# Editing a nanobody against a Rothia phosphatase

The target is a HAD family phosphatase from Rothia: MFDLHSAPAGFTPACAVFDCDGVLLDSETLWCEIQAEMFKHYRVPLTPELEASLVGISADDLATRLADLTPLAADFDGSPEAFRDSVYTTIATAEFDIIDRGVTAIEGALAVVKLLSAKIPVAVASNSGSALLTKKLTHFGYTPYLSTWVSSHDVRSGKPAPDIYREAVRRLGFTPEQALTVEDSVVGLAAATGAGTRCLVYQSEPDAATPAPLLTAGIGRFNSFTDPALLAQLDAWVGHLPDRECPAT

The starting nanobody, numbered sequentially along its chain: QLQLQESGPGLVKPSETLSLTCTVSGGSISDRKYLWGWIRQPPGKGLEWIGHIYYTGYTYYNPSLENRVTISVDTSKNQFSLKLSSVTAADTAVYYCARHPGGYPPRLYFDYRGQGTLVTVSS

Folding the sequences together gives this model.
């Protein structure tokens, strides 16, 4: 299903910016498992209320939260800062490990990134930390088709603040109104639309519990990167443009 | 101020292992934001990315070199190192260590680089 329900008249993207987790990579289940394992390891009860507050949290923020809550802080011989750094290192080690073993690319997403990158500059904007985002995009073969990627480490405020999308579009040399963005989350949609970009919402299996903004906001929505109607629209937007030269290696 | 300094032998015999160390001062190799890498420039040619490492030990290598390259980190000494095995005359180059802040392909972007050290492979 592809539905372009409120694109501005005459919109043609000059660049594109993609979210990473939930758009390019199928990683959210494994990230939730890491969070649960970390709470167990640090002996912090993971209530439903606390679990809901972790959606979209960075590894830096998770480390701070766990360090503040864990009874194991009292057993640590060192400063509170050193303890927090040790918690971060434990989390980061687990995150890097699952990239190699459990995360998969979302079907058709690389093909769409390749298709667009032949015609317009493409970037990624993610709440992931800089090193992890670089590893994710490199491991799954996205980096040859990307002009840049912006992490939470590159901006003052991550999603839902618009900063990350404004920075990505700025690096590509355009205005937000010239940018097509792709998001899958309420937090990311808020960031993309707050920046002034034209956001398509990706939801593979929308249901009655799907938050209403993901069904109604942005310029449209789709549920598969292989949808012929989506591909036809992308071709209508960029297909007439001359091919871009590849970035230097 | 952050500074990176390469050290190691300037002359290596063919078939032996090239070994270099980068010492980081004015900053921490354990900074969560950064990756640490090796690049080289053969005489009369452009820069070639060798690989990078995160302080936790994770590495990514240039596929053309990955069977001969090892990058390692010693956080207690604030150092990281390069070993390139089975060298030939083609490995003669100026070698640089560098800091990569992310956001661009590793071989094209770094914000700090050492002065470089010439390594000559010669019998």
């Amino acid at each position: 299903m592809f539905d372009l329900h409120s694109a501005p008249a005459g919109f043609t993207p000059a660049c594109a910016v993609f979210d990473c987790d939930g758009v390019l990579l199928d990683s959210e289940t494994l990230w939730c498992e890491i969070q649960a394992e970390m709470f167990k390891h640090y002996r912090v009860p993971l209530t439903p209320e606390l679990e809901a507050s972790l959606v979209g949290i960075s590894a830096d923020d998770l480390a701070t939260r766990l360090a503040d809550l864990t009874p194991l802080a009292a057993d640590f011989d060192g400063s509170p800062e050193a303890f927090r750094d040790s918690v971060y290192t434990t989390i980061a080690t687990a995150e890097f490990d699952i990239i190699d073993r459990g995360v998969t690319a979302i079907e058709g997403a690389l093909a769409v990134v390749k298709l667009l990158s032949a015609k317009i500059p493409v970037a990624v904007a993610s709440n992931s930390g800089s090193a992890l985002l670089t590893k994710k995009l490199t491991h799954f073969g996205y980096t040859p088709y990307l002009s840049t990627w912006v992490s939470s480490h590159d901006v003052r405020s991550g999603k839902p603040a618009p900063d990350i999308y404004r920075e990505a579009v700025r690096r590509l040399g355009f205005t937000p109104e010239q940018a097509l963005t792709v998001e899958d989350s309420v937090v990311g949609l808020a960031a993309a639309t707050g920046a002034g970009t034209r956001c398509l919402v990706y939801q593979s299996e929308p249901d009655a519990a799907t938050p209403a903004p993901l069904l109604t906001a942005g310029i449209g929505r789709f549920n598969s990167f292989t949808d012929p109607a989506l591909l036809a629209q992308l071709d209508a937007w960029v297909g007439h443009l001359p091919d871009r030269e590849c970035p230097a290696t | 101020q952050l500074q990176l300094q390469e050290s190691g032998p300037g002359l290596v015999k063919p078939s032996e292992t090239l070994s270099l160390t980068c010492t980081v001062s004015g900053g921490s190799i354990s900074d969560r934001k950064y990756l640490w890498g090796w690049i080289r420039q053969p005489p009369g040619k452009g820069l070639e990315w060798i690989g990078h490492i995160y302080y936790t030990g994770y590495t990514y290598y240039n596929p053309s070199l990955e069977n001969r390259v090892t990058i390692s980190v010693d956080t207690s000494k604030n150092q990281f190192s390069l070993k390139l095995s089975s060298v030939t005359a083609a490995d003669t180059a100026v070698y640089y260590c560098a800091r990569h802040p992310g956001g661009y392909p590793p071989r094209l972007y770094f914000d700090y680089r050492g002065q470089g050290t010439l390594v000559t492979v010669s019998s």

The structures and the effects of each edit are inferred by computation, not measured.

## 1. Candidate L108T

Problem: Is L108T, in the binder's CDR3 loop, likely to harm binding?

Solution: No, it is likely neutral. Neither leucine nor the smaller, more polar threonine keeps steady contact with the target, which probably explains the indifference. The binder's P105 picks up a contact with the target's A248, to no clear benefit. The starting sequence remains the best design so far.

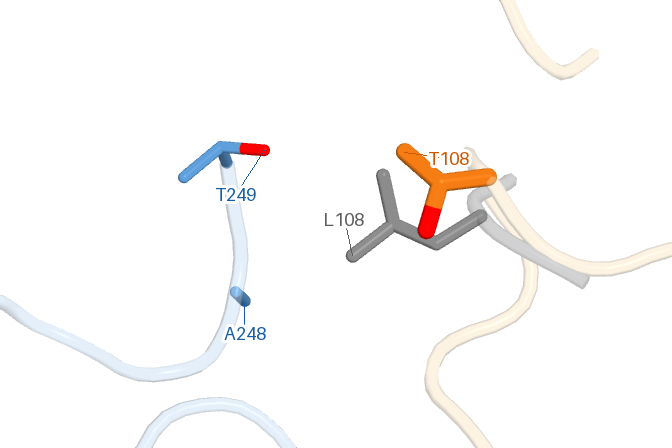
L108T, with the old side chain in gray, the new one in orange and the target's A248 and T249 in blue. These views use one predicted model apiece and draw its polar contacts as dashes; the discussion ignores those that don't recur across predictions.

## 2. Candidate Y104F

Problem: Does Y104F, in CDR3, improve recognition of the target?

Solution: No, predicted recognition is about the same. The binder's tyrosine rests against the target's T148 and R171, and phenylalanine keeps both contacts. The two differ only by a hydroxyl group, so the ring appears to be enough here. The edit is not kept.

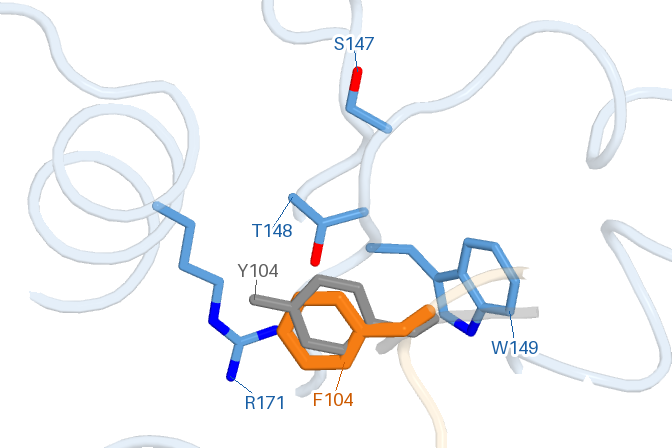
Y104F beside the target's S147, T148, W149 and R171.

## 3. Candidate G103S

Problem: Is binding increased, decreased or unchanged by G103S in CDR3?

Solution: Predicted binding is decreased. The backbone of the binder's G103 hydrogen bonds to the target's T148 and to the backbone of its W149. With serine, the binder cannot be placed reliably. Glycine fits tight spaces and allows unusual backbone angles, and either property might matter here. G103 stays.

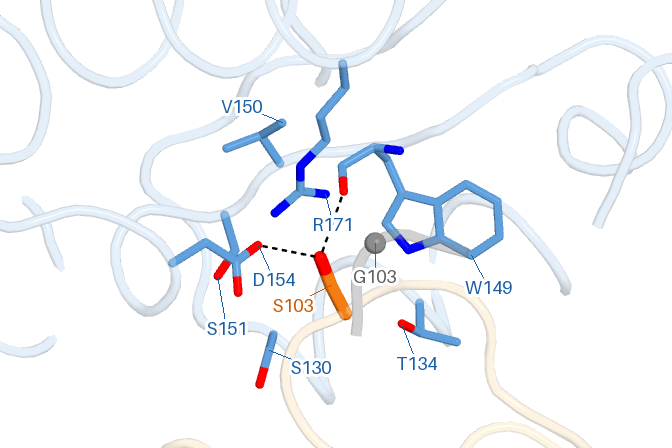
G103S among target residues including S130, W149 and D154.

## 4. Candidate Y54N

Problem: Is the CDR2 variant Y54N affinity-enhancing, affinity-reducing or neutral?

Solution: It is predicted to be strongly affinity-reducing. The binder's Y54 does two jobs, hydrogen bonding to the target's Y88 while lying against its F96 and A131. Asparagine can form hydrogen bonds, but is probably too short and polar to cover this nonpolar patch. The variant's position on the target is uncertain, and the edit is dropped.

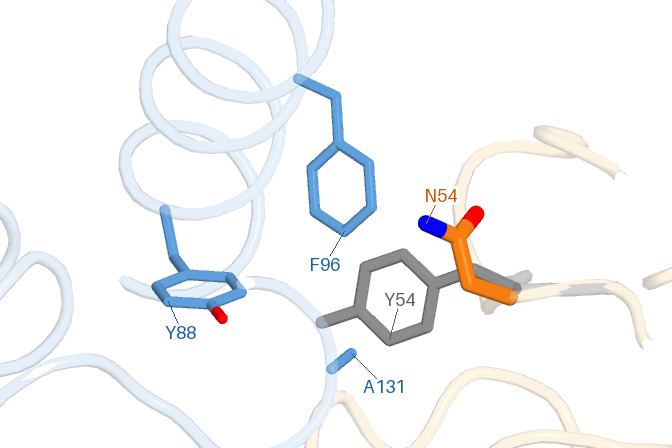
Y54N laid onto the earlier design's pose, with the target's Y88, F96 and A131.

## 5. Candidate Y55W

Problem: Is the CDR2 variant Y55W worth pursuing for binding?

Solution: No, it is predicted to bind worse. The binder's Y55 hydrogen bonds to the target's T89. Tryptophan lacks the hydroxyl and brings a larger ring system that may fit poorly, though no dependable bound structure emerges to show the cause. The starting sequence is still the best design so far.

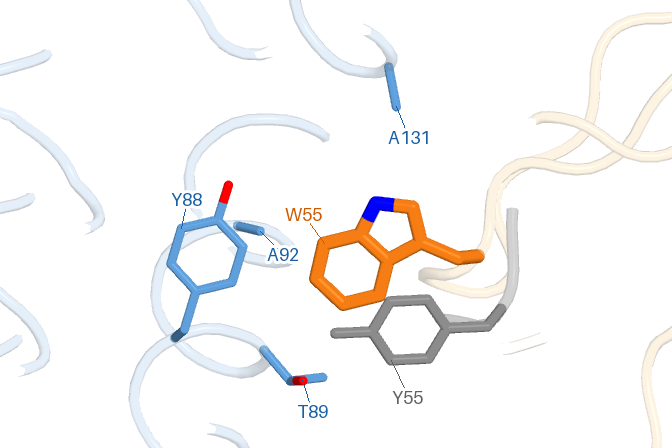
Y55W near the target's Y88, T89, A92 and A131.

## 6. Candidate T56I

Problem: Is T56I, in CDR2, likely to harm binding?

Solution: No, it is likely beneficial, and by a large margin. The binder's threonine only grazes the target's T89 and T93, whereas isoleucine settles against A92 and F96 on the same helix. Both side chains branch close to the backbone, but isoleucine trades the hydroxyl for extra hydrocarbon, which plausibly suits those nonpolar partners.

Nearby, the binder's Y58 gains a hydrogen bond to the target's D97, while the binder's Y55 loses its bond to T89, suggesting that bond is dispensable. T56I is carried forward.

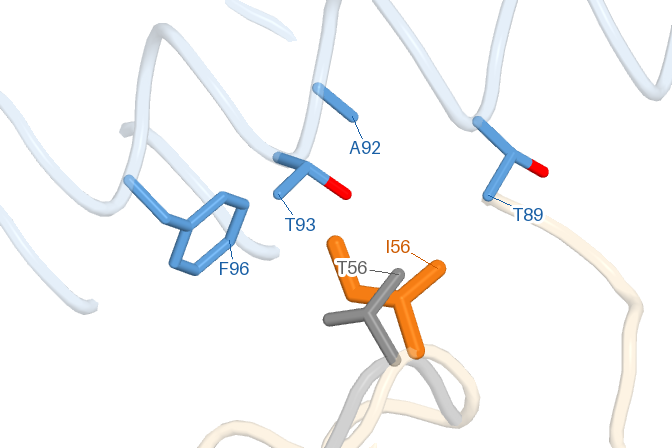
T56I alongside the target's T89, A92, T93 and F96.

## 7. Candidate Y60K

Problem: Does adding Y60K, in CDR2, improve recognition of the target?

Solution: Yes, predicted recognition improves. The binder's Y60 touches the target's T138 in the starting design, but has no stable contact once T56I is present, and lysine makes none either.

The differences lie elsewhere. The binder's K33 gains a backbone hydrogen bond to the target's S130 and a salt bridge to its D154, and the binder's I56 now also reaches the target's T89. The binder's P101 loses its backbone bond to S130. Any benefit therefore seems indirect. The best design so far becomes T56I+Y60K.

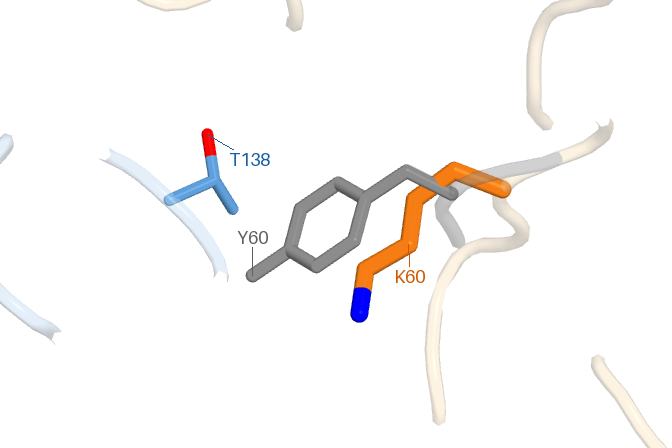
Y60K with the target's T138.

## 8. Candidate Y54V

Problem: Is binding increased, decreased or unchanged by Y54V in CDR2?

Solution: Predicted binding is greatly decreased. Valine still meets the target's F96 and A131, but cannot make tyrosine's hydrogen bond to Y88. The binder's I56 also slips off the target's T89. Taken with Y54N, this suggests that neither a small polar group nor a small greasy one can replace tyrosine's combination of ring and hydroxyl. Y54 stays.

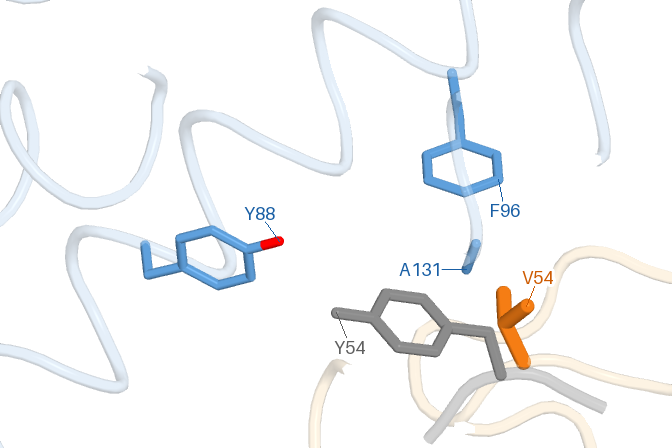
Y54V with the target's Y88, F96 and A131.

## 9. Candidate P101H

Problem: Is the CDR3 variant P101H affinity-enhancing, affinity-reducing or neutral?

Solution: It is predicted to be affinity-reducing. The binder's P101 only brushes the target's S130 and D154, and histidine finds no lasting partner. Two other contacts disappear: the salt bridge from the binder's K33 to D154, and the packing of the binder's P106 against the target's T134. Proline's rigid ring may help hold the loop in shape. The edit is discarded.

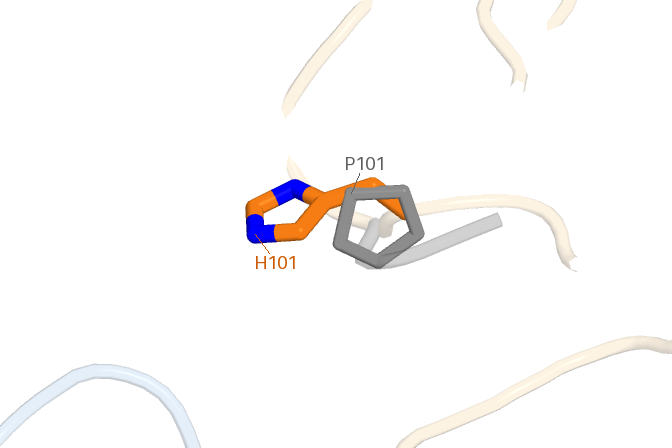
P101H, with no target residue close enough to be drawn.

## 10. Candidate G103Q

Problem: Is the CDR3 variant G103Q worth pursuing for binding?

Solution: No, it is expected to bind far worse. Glutamine adds a long polar side chain where the binder's backbone hydrogen bonds to the target's T148 and W149. The complex is too uncertain to read new contacts from, but crowding of this close approach is a reasonable guess. Glycine is retained.

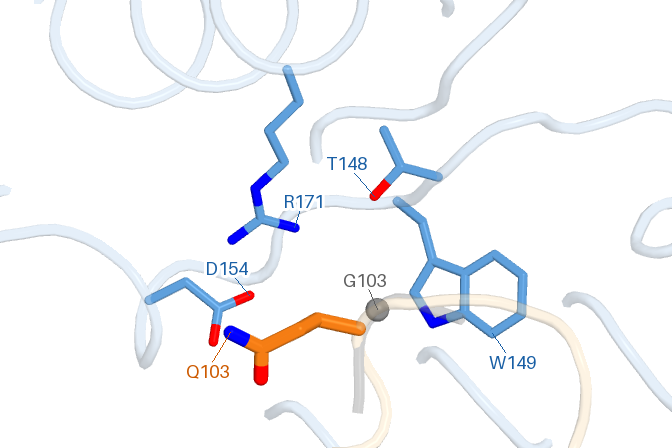
G103Q near the target's T148, W149, D154 and R171.

## 11. Candidate I56G

Problem: Is I56G, in CDR2, likely to harm binding?

Solution: Yes, it is likely very harmful. Glycine removes the whole side chain that the binder lays against the target's T89, A92 and F96, and may loosen the loop as well. No reliable bound arrangement is found. The result fits the idea that nonpolar bulk matters here, and I56 stays.

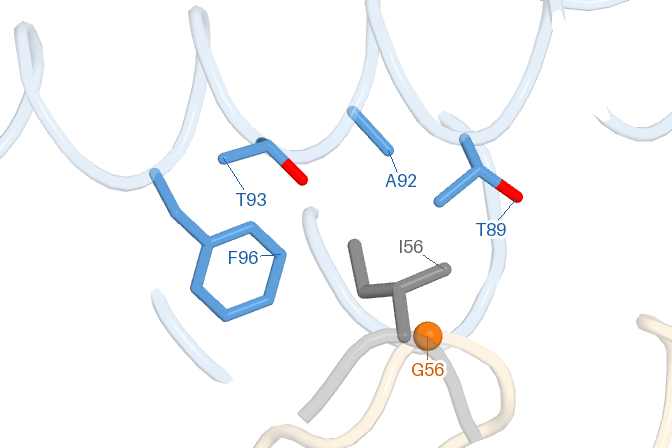
I56G beside the target's T89, A92, T93 and F96.

## 12. Candidate G103D

Problem: Does G103D, in CDR3, improve recognition of the target?

Solution: No, predicted recognition worsens sharply. Glycine's backbone bonds to the target's T148 and W149 give way to a complex with no well-defined placement. Aspartate might be repelled by the target's nearby D154, but uncharged serine and glutamine also do poorly, so the loss of glycine is the simpler explanation. The edit is dropped.

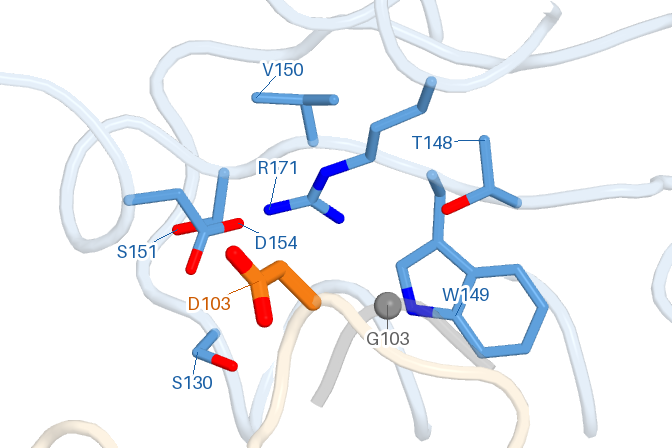
G103D laid onto the earlier design's pose, with target residues including T148, W149, D154 and R171.

## 13. Candidate G103S

Problem: Is binding increased, decreased or unchanged by G103S, now made on T56I+Y60K?

Solution: Predicted binding is greatly decreased. This time the contacts can be read. Serine hydrogen bonds to the target's D154, but the backbone bonds to its T148 and W149 are gone. The binder's G102 gains a backbone bond to the target's T134, while the binder's K33 loses its salt bridge to D154. The new bonds apparently do not make up for the disturbance, and G103 stays.

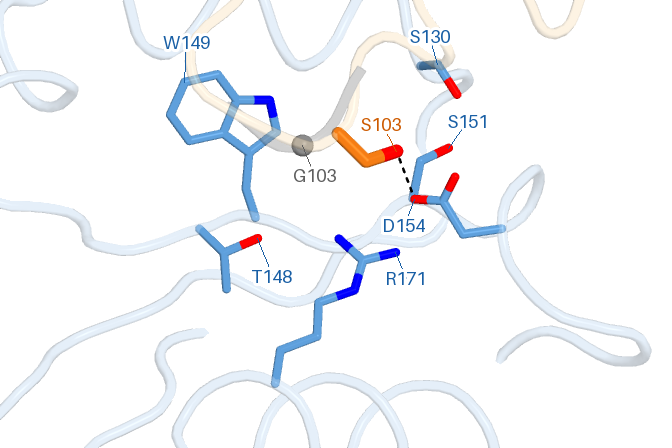
G103S with target residues including T148, W149 and D154.

## 14. Candidate P106N

Problem: Is the CDR3 variant P106N affinity-enhancing, affinity-reducing or neutral?

Solution: It is predicted to be affinity-enhancing. The binder's P106 leans on the target's T134, whereas asparagine has no consistent contact. The binder's P101 regains its backbone hydrogen bond to the target's S130, and the binder's K33 gives up its salt bridge to the target's D154.

Removing proline may let the loop settle more comfortably, but the contacts alone do not explain the gain. The best design so far becomes T56I+Y60K+P106N.

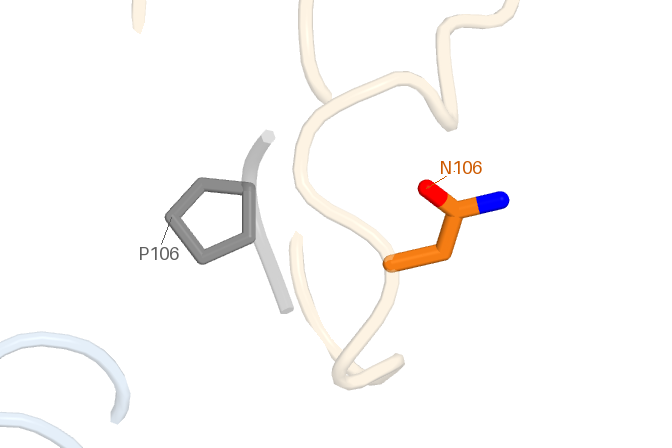
P106N, with the old binder laid onto the new pose and no target residue near enough to draw.

## 15. Candidate G103Y

Problem: Is the CDR3 variant G103Y worth pursuing for binding?

Solution: No, it is predicted to bind far worse. Tyrosine keeps both backbone bonds to the target's T148 and W149, and adds packing against its W149 and R171. The binder's G102 also gains a backbone bond to the target's T134, though the binder's Y104 comes away from T148.

These contacts do not account for so large a drop. Strain from fitting a side chain into the loop is one possibility. The edit is not kept.

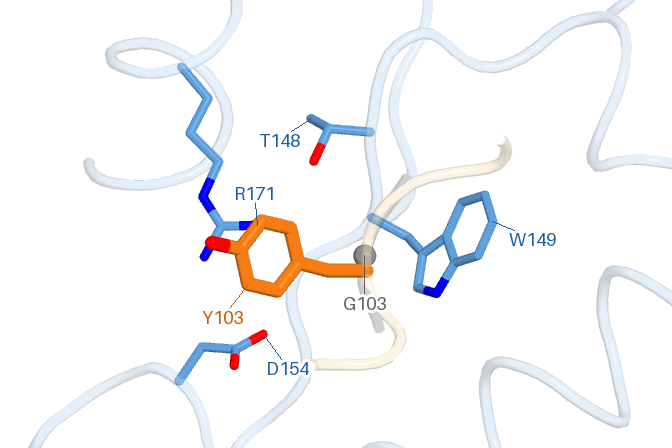
G103Y among the target's T148, W149, D154 and R171.

## 16. Candidate P105R

Problem: Is P105R, in CDR3, likely to harm binding?

Solution: Yes, it is likely very harmful. The binder's P105 sits against the target's W149, a familiar pairing of proline with an aromatic ring. Arginine contacts the target's P144 and P247 instead, and the binder's Y104 loses touch with the target's T148. A long, charged side chain seems a poor substitute for that compact fit, so P105 stays.

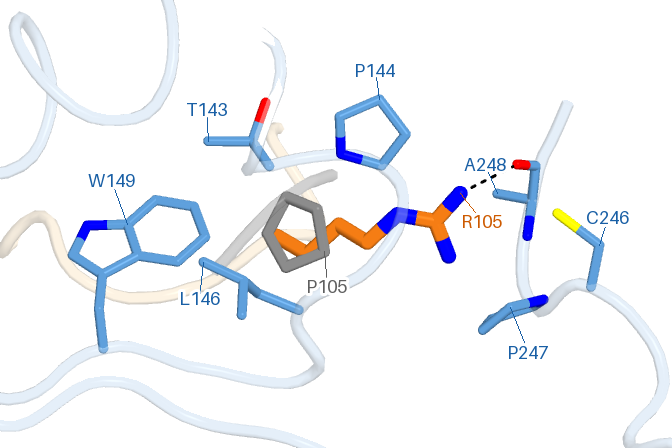
P105R with target residues including P144, W149 and P247.

## 17. Candidate I56G

Problem: Does I56G, now made on T56I+Y60K+P106N, improve recognition of the target?

Solution: No, predicted recognition is much worse. Isoleucine's packing against the target's T89, A92 and F96 shrinks to a glancing contact with T93, and the binder's Y54 loses its hydrogen bond to the target's Y88. The binder's K33 and Y104 regain contacts with the target's D154 and R171, respectively, but these apparently cannot offset the losses in CDR2. I56 is retained.

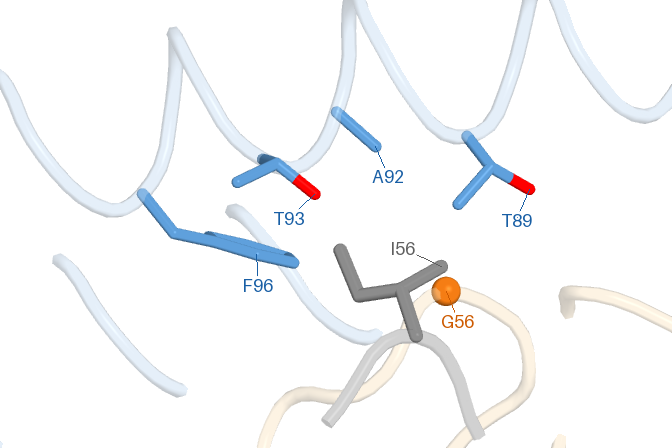
I56G and the target's T89, A92, T93 and F96.

## What this target wants from a binder

The best design overall is T56I+Y60K+P106N, which has a confidently modelled interface and is predicted to bind far better than the start.

Its sequence is: QLQLQESGPGLVKPSETLSLTCTVSGGSISDRKYLWGWIRQPPGKGLEWIGHIYYIGYTKYNPSLENRVTISVDTSKNQFSLKLSSVTAADTAVYYCARHPGGYPNRLYFDYRGQGTLVTVSS

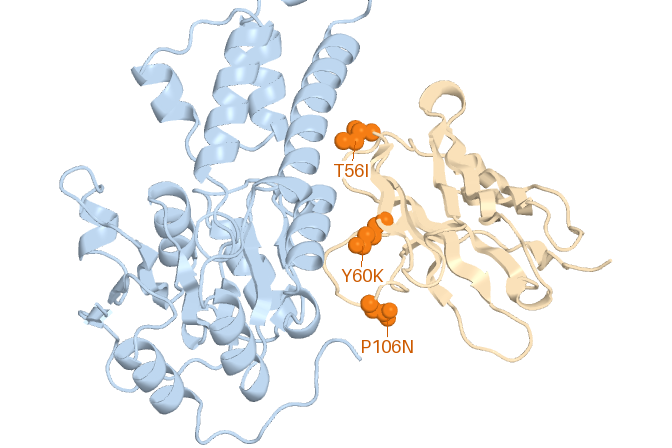
The final complex, with the target in pale blue, the binder in pale orange and the side chains changed by T56I+Y60K+P106N as orange spheres.

In CDR2, the predictions favor aromatic and nonpolar side chains against the target helix that carries Y88, A92 and F96. The binder's position 54 does best with tyrosine, which offers both packing and a hydrogen bond, and position 56 with the hydrophobic bulk of isoleucine. The binder's Y55 and Y58 add rings against the target's Y88 and F96, respectively.

In CDR3, they favor a close backbone fit to the target's T148 and W149: glycine at binder position 103, tyrosine or phenylalanine at 104, and proline at 101 and 105. Lysine at 60 and asparagine at 106 are favored too, probably indirectly, since neither holds a steady contact.

CDR1 supplies the rest, although no edit tests it. The binder's R32 forms salt bridges with the target's D60 and D85, its K33 rests on the target's H153, and its L35 covers the target's A131 and T134.

The predictions argue against shrinking binder positions 54 or 56, or placing tryptophan at 55, histidine at 101 or arginine at 105. They also disfavor every side chain tried at 103, even one that adds contacts.